The surface this binder covers is a mostly helical patch of U-box domain-containing protein 3, from flowering plants (Mesangiospermae). Leucines and other nonpolar side chains make up much of it, alongside several glutamates and a lysine. The binder, a 94-residue minibinder, meets this patch chiefly with its first and third helices.

Target sequence: MVDKAVALLANLSTIAEGRLAIAREGGIPLLVEIVESGSRRGKENAASILLQLCLHNSKYCTLVLQEGAVPPLVALSQSGTPRAKEKV

Starting binder: SHRATAEFLEREFDKVADKFQDLLDNIDKIPTPRVLRMLQRIKNGFIAVLIGLEKLQKKVKDPALARRIRINIQLTRAVIADVEVTQRRPRRKL

Structure prediction before any mutation:
Amino acid sequence: MVDKAVALLANLSTIAEGRLAIAREGGIPLLVEIVESGSRRGKENAASILLQLCLHNSKYCTLVLQEGAVPPLVALSQSGTPRAKEKV
Amino acid sequence: SHRATAEFLEREFDKVADKFQDLLDNIDKIPTPRVLRMLQRIKNGFIAVLIGLEKLQKKVKDPALARRIRINIQLTRAVIADVEVTQRRPRRKL
């Protein structure tokens, strides 16, 4: 369930209305939680979404950092999947 | 059991999610009126899962299962919002 949901949201995060919807639904704390404790694939997709939010809105980036995303994102980049390294 | 119910709802979510992904993968080949009907059926499927998860949430006392259900509820609401965005822009492109 988690992996499929986050894959759908990763696709959504590529458009501006989608990023707004993700943030509006409380997605930033949720996605940080998934990066911390999800499956490998769930972590990769959640990280992709968080990066999309940061790239397109500095307020979202501030919120992502406030949720403590940096340690789990660094840990994810060190576990070494090519996709995870790309998103760091 | 509550765990078995949670696993059933997760499988039902996955069935609906697969239909949504398949629609998105093929959306260029499907006339817009049909896309909108398919999206409404997909949305109704996710809403049914959400209702089941919310009812289960009220019954569960085990902290680990309760956390799993909370995450599932939040994700289901986000994916319903994804369907709603897609209903407004059925020809969305990257």

All structures and binding effects here are computed rather than measured, so they may be mistaken. Each variant makes one swap in the template, meaning the best binder so far, and is compared with it.

Q: The binder's F20, on helix 1, rests against target L8. Is predicted binding preserved in the F20V variant?

A: No, it's greatly reduced. Valine still reaches L8, but the binder's V79 loses its own contact with that leucine. The large aromatic ring probably fills space that valine cannot, supporting the way both helices meet the target. The template keeps F20.

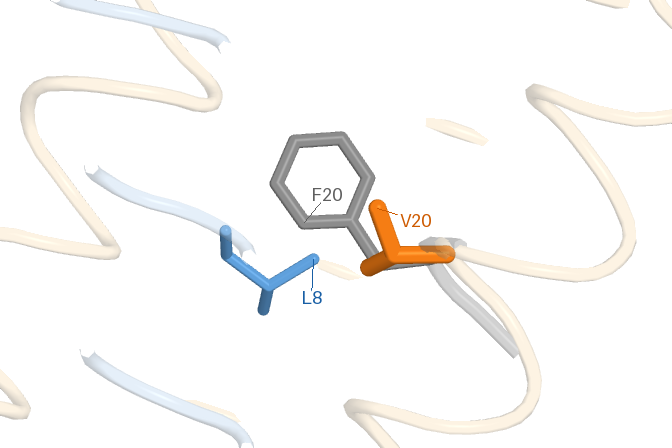
F20V beside target L8, with the old side chain in gray, the new one in orange and the target in blue. Throughout, dashed lines are the polar contacts of just the one model drawn; some don't hold up in repeat predictions, and the text doesn't count them.

Q: On helix 3, the binder's A78 touches target L9. Is the predicted effect of A78L on affinity positive, negative, or null?

A: Positive. Leucine keeps the L9 contact and extends to target I22, E25 and G27. Elsewhere, binder R92 gains target L12, while binder V79 and A81 ease away from target L9 and E25, respectively. The longer nonpolar side chain seems to fill a hollow that alanine leaves open. A78L joins the template.

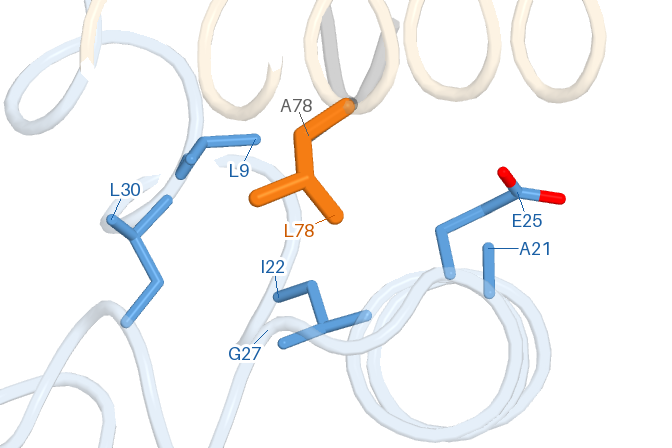
A78L among target L9, A21, I22, E25, G27 and L30.

Q: The binder's P90, late in helix 3, makes no lasting contact with the target. How would binding shift if the binder took on P90E?

A: It is predicted to strengthen. Glutamate makes no lasting contact either, but its neighbors rearrange: binder R89 settles against target I15, and binder R92 leaves target L12 and I15 for a salt bridge with target E17. Proline lacks the backbone NH needed for helical hydrogen bonding, so replacing it may steady this end of the helix. P90E is carried forward alongside A78L.

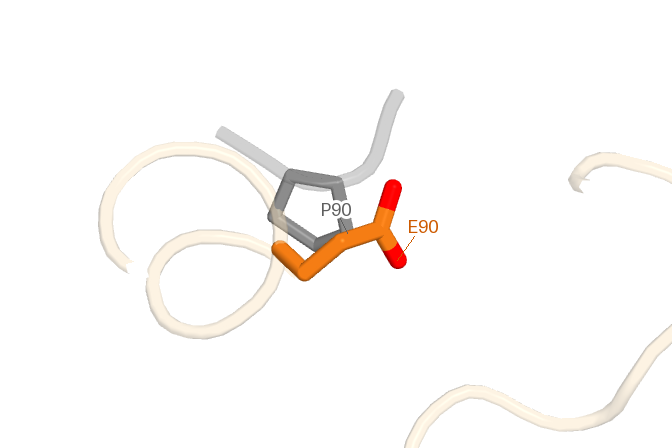
P90E, with no target residue near enough to be shown.

Q: D18, on the binder's first helix, forms a salt bridge with target K4. Is binding preserved in the D18W variant?

A: Yes, it is predicted to be essentially preserved. The salt bridge disappears, and tryptophan only grazes K4. That charge pair may be worth little, as is common where water competes for both partners. With no gain, the template keeps D18.

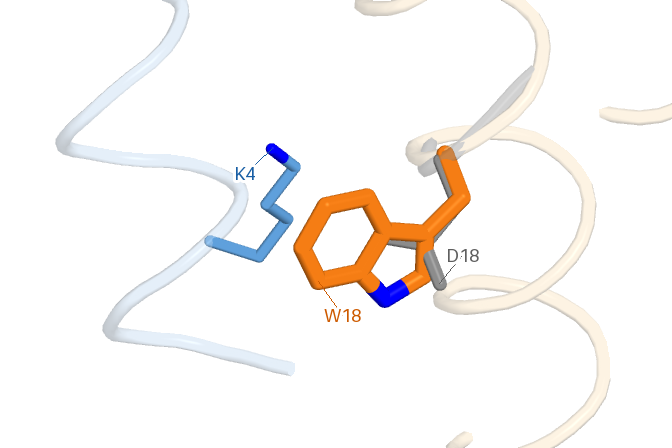
D18W next to target K4.

Q: The binder's V85, on helix 3, sits against target L12 and E17. Is the effect of V85N on modelled affinity positive, negative, or null?

A: Negative. Asparagine holds on to L12 but loses E17. Its polar amide is probably a poorer neighbor for leucine than valine's methyl groups are, and it gains no hydrogen bond to the target in return. V85 stays.

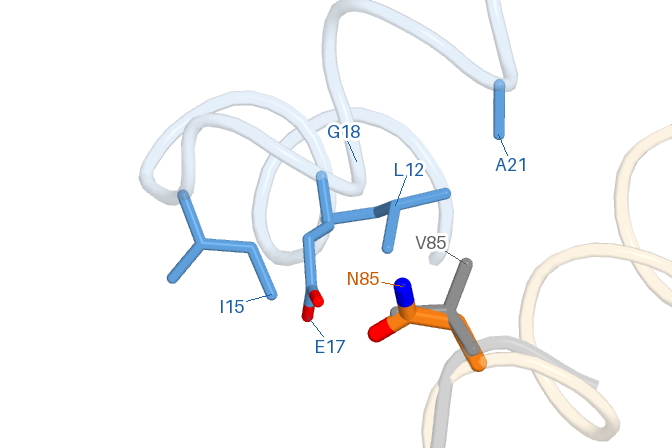
V85N with target L12, I15, E17, G18 and A21.

Q: Near the end of helix 3, the binder's R92 pairs its charge with target E17. How would binding shift with R92Q?

A: It would probably not shift, according to the prediction. Glutamine gives up the salt bridge and finds no steady partner on the target. Binder R88 also pairs with E17, which may make the second arginine dispensable. The template is unchanged.

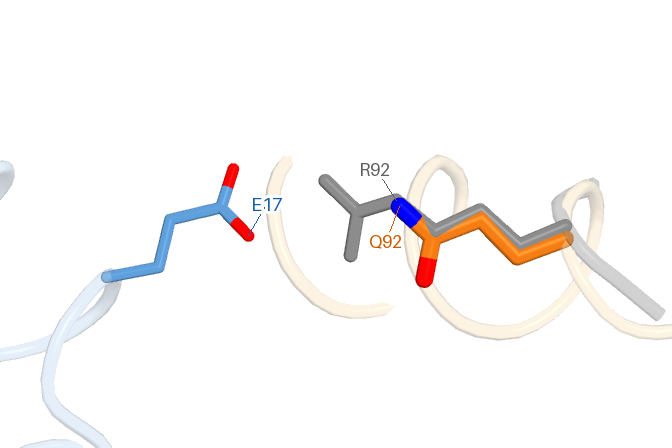
R92Q and target E17.

Q: The binder's V79, on helix 3, lies against target A5 and L8. Does the V79I variant preserve predicted binding?

A: Yes, at much the same level. Isoleucine retains those contacts and adds target L9. Binder L78 already covers L9, so the extra carbon may bury little new surface. The swap is not adopted.

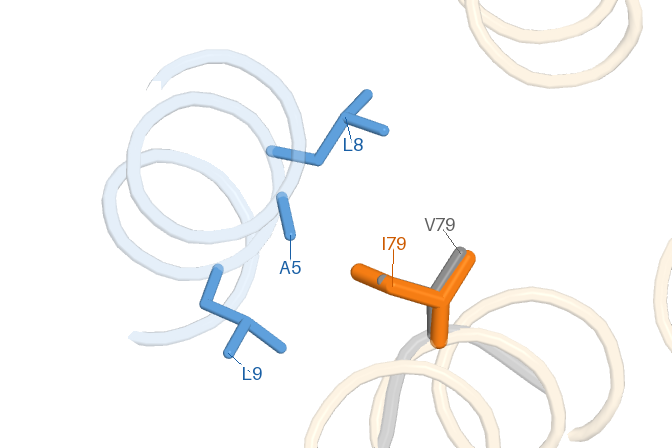
V79I facing target A5, L8 and L9.

Q: On helix 1, the binder's D14 hydrogen-bonds to the backbone of target M1 and leans on target K4. Is the computed effect of D14T on affinity positive, negative, or null?

A: Null. Threonine loses these interactions and merely brushes M1, while binder L75 slips off target I34. The contacts alone do not explain why these losses cost so little. D14 remains in the template.

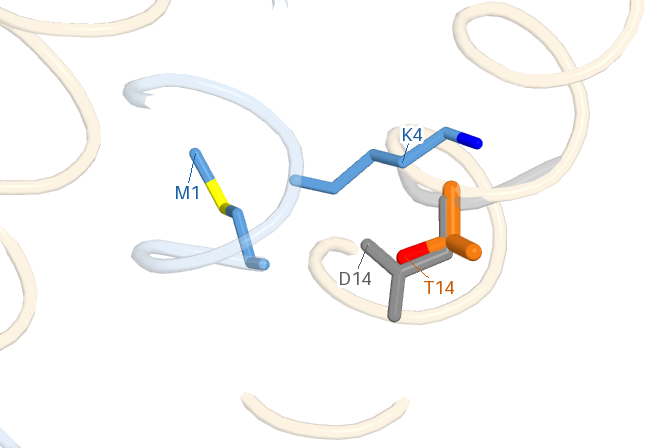
D14T near target M1 and K4.

Q: The binder's A81, on helix 3, only skims target A21 and E25. How would binding shift if the binder took on A81N?

A: It is expected to weaken. Asparagine skims the same residues, but binder L78 loses target I22, even as binder V79 regains target L9. A larger, polar side chain here may disturb the seating of L78, one helical turn away. The template retains alanine.

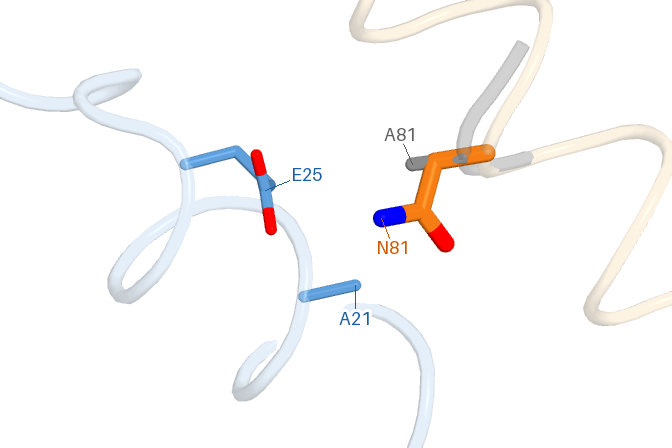
A81N opposite target A21 and E25.

Q: L24, on the binder's first helix, has just a glancing contact with target L8. Is binding preserved in the L24Q variant?

A: Yes, modelled binding is essentially intact. Glutamine touches L8 just as lightly. This position probably lies far enough toward the rim for a polar side chain to be tolerated, though it brings no benefit. L24 stays.

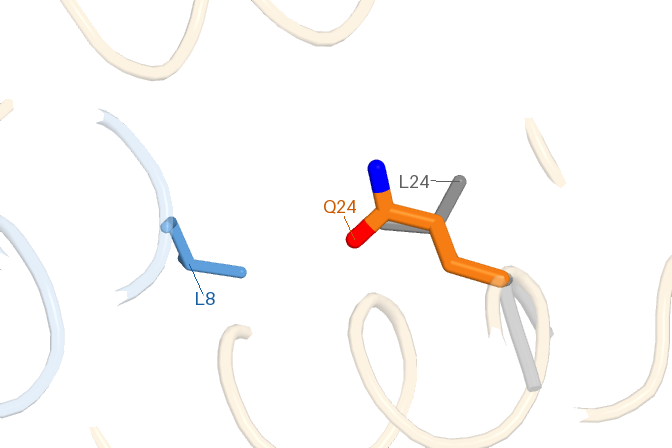
L24Q alongside target L8.

Q: The binder's L75, on helix 3, nestles among target V2, A5, L30 and I34. Is the effect of L75V on predicted affinity positive, negative, or null?

A: Null. The shorter valine keeps only A5, so the contacts would suggest a penalty that does not appear. Perhaps the surrounding binder residues hold the helix in place well enough without leucine's reach. The template keeps L75.

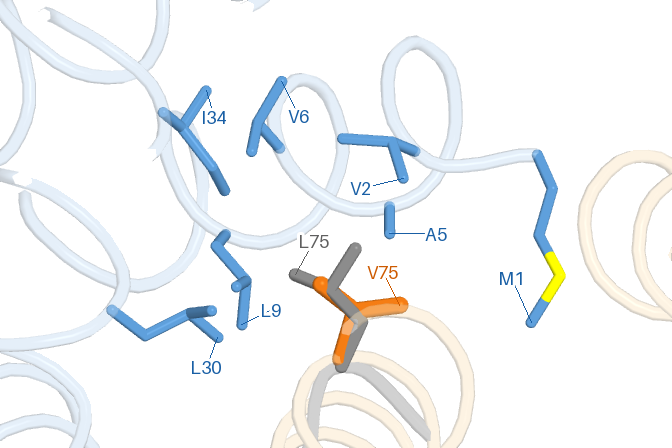
L75V amid target residues including V2, A5, L30 and I34.

Q: On helix 1, the binder's E10 lies along target M1. How would binding shift with the charge reversal E10K?

A: No real shift is predicted. Lysine lies along M1 too. The contact likely relies on the carbon stem that both side chains share, with the charge at the tip mattering little. E10 is retained.

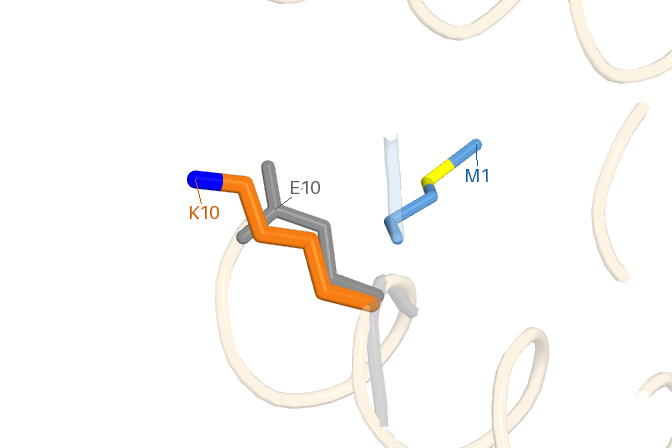
E10K beside target M1.

Q: The binder's R89, on helix 3, rests on target I15. Is binding preserved in the R89M variant?

A: Yes, computed binding is about the same. Methionine maintains the I15 contact without a charge, suggesting that arginine serves here mainly as a long, flexible chain against a nonpolar neighbor. The template does not change.

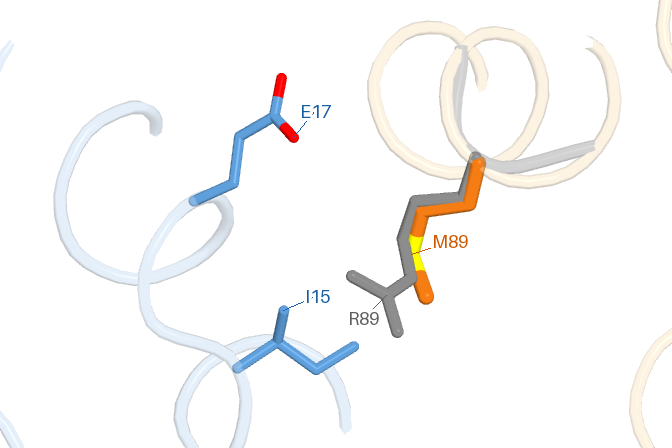
R89M with target I15 and E17.

Q: The template's L75 contacts target V2, A5, L30 and I34. Is the modelled effect of L75Y on affinity positive, negative, or null?

A: Negative. Tyrosine touches target V2, A5, V6, L9 and L30 and hydrogen-bonds to the L30 backbone, but no longer meets I34. Nearby, binder R67 loses its hydrogen bond to target S37, binder R70 its salt bridge with target E33, and binder I71 its contact with target L30. The bulky ring may wedge this stretch of helix 3 away, outweighing its local gains. Leucine stays.

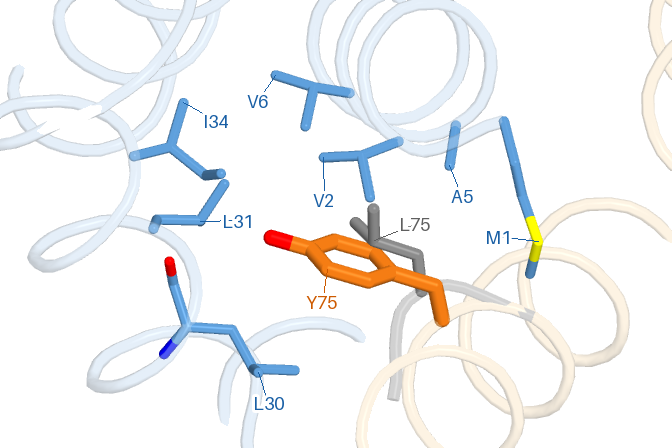
L75Y surrounded by target residues including V2, A5, V6, L30 and I34.

Q: The binder's Q21, on helix 1, lightly brushes target L8 and N11. How would binding shift if the binder took on Q21N?

A: It is expected to hold steady. Asparagine, one carbon shorter, still grazes L8 but no longer reaches N11. Such faint contacts probably contribute little in either form. Q21 is kept.

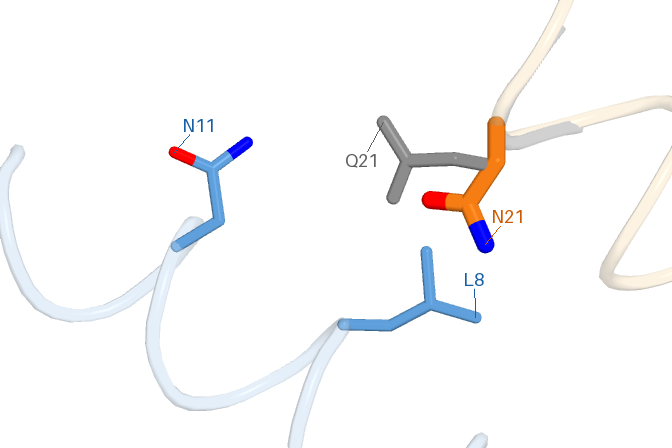
Q21N near target L8 and N11.

Q: With leucine at binder position 75, the template touches target V2, A5, L30 and I34. Is predicted binding preserved in the L75M variant?

A: Yes, essentially preserved. Methionine trades target V2 for V6 and keeps the rest. Taken with valine and tyrosine, this suggests a site that accepts smaller or flexible nonpolar side chains but has trouble housing a large, rigid ring. The template still carries L75.

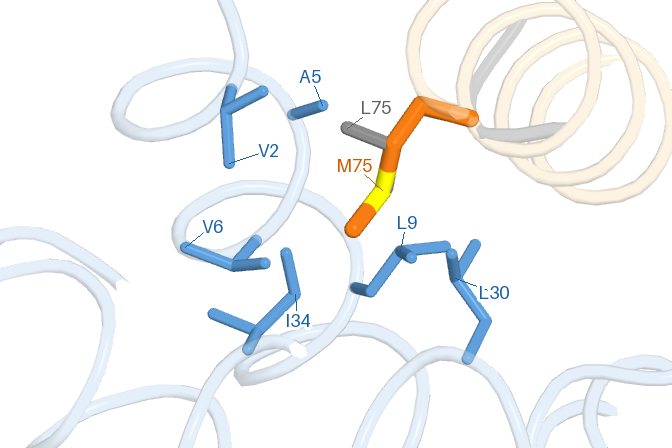
L75M among target V2, A5, V6, L9, L30 and I34.

Q: The binder's N72, on helix 3, sits against target M1. Is the expected effect of N72D on affinity positive, negative, or null?

A: Null. Aspartate has nearly the same shape and keeps the M1 contact, so the added negative charge appears neither to help nor to hinder. N72 stays.

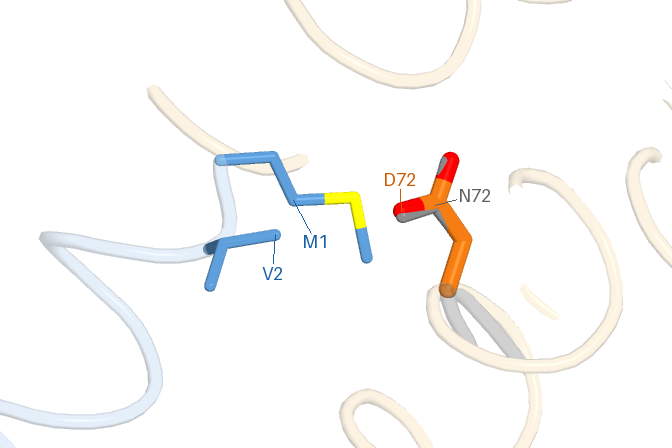
N72D next to target M1 and V2.

The best design overall carries A78L and P90E. Its predicted binding is far better than that of the starting binder, and its interface is modelled with confidence.

Final binder: SHRATAEFLEREFDKVADKFQDLLDNIDKIPTPRVLRMLQRIKNGFIAVLIGLEKLQKKVKDPALARRIRINIQLTRLVIADVEVTQRRERRKL

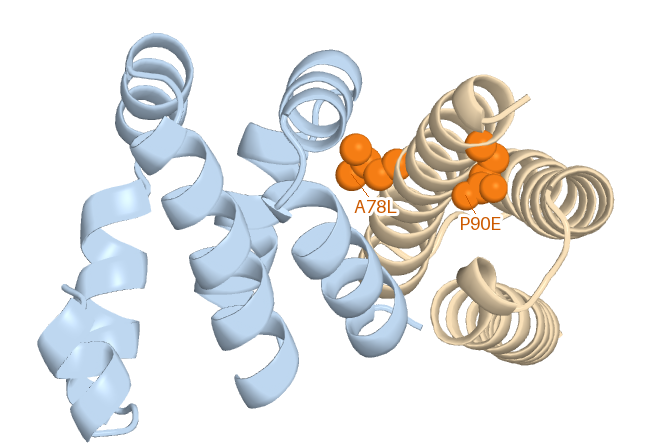
The whole final complex, with the target in pale blue, the binder in pale orange and the side chains changed by A78L and P90E as orange spheres.

Against this target, the predictions favor a binder that covers the leucine-rich patch with well-fitted nonpolar side chains. On helix 1, that means a large residue at position 20, where phenylalanine does far better than valine against target L8. On helix 3, it means leucine at 78 to span target L9 and I22, valine or isoleucine at 79, and valine at 85 against target L12. Binder position 75 accepts leucine, valine or methionine, while position 81 fares better as a small alanine than as asparagine. At binder position 90, glutamate is preferred to proline, probably for the sake of the helix.

Around this core, the favored design sets R67 and R70 against target E33, and R88 and R92 against target E17. Of these arginines only R92 is swapped, and it appears replaceable. Binder positions 10, 14, 18, 21, 24, 72 and 89 each tolerate the one swap tried there, though that need not hold for several at once. What the predictions advise against is shrinking position 20 to valine, putting polar asparagine at 81 or 85, leaving proline at 90, or crowding position 75 with a tyrosine whose new contacts come at its neighbors' expense.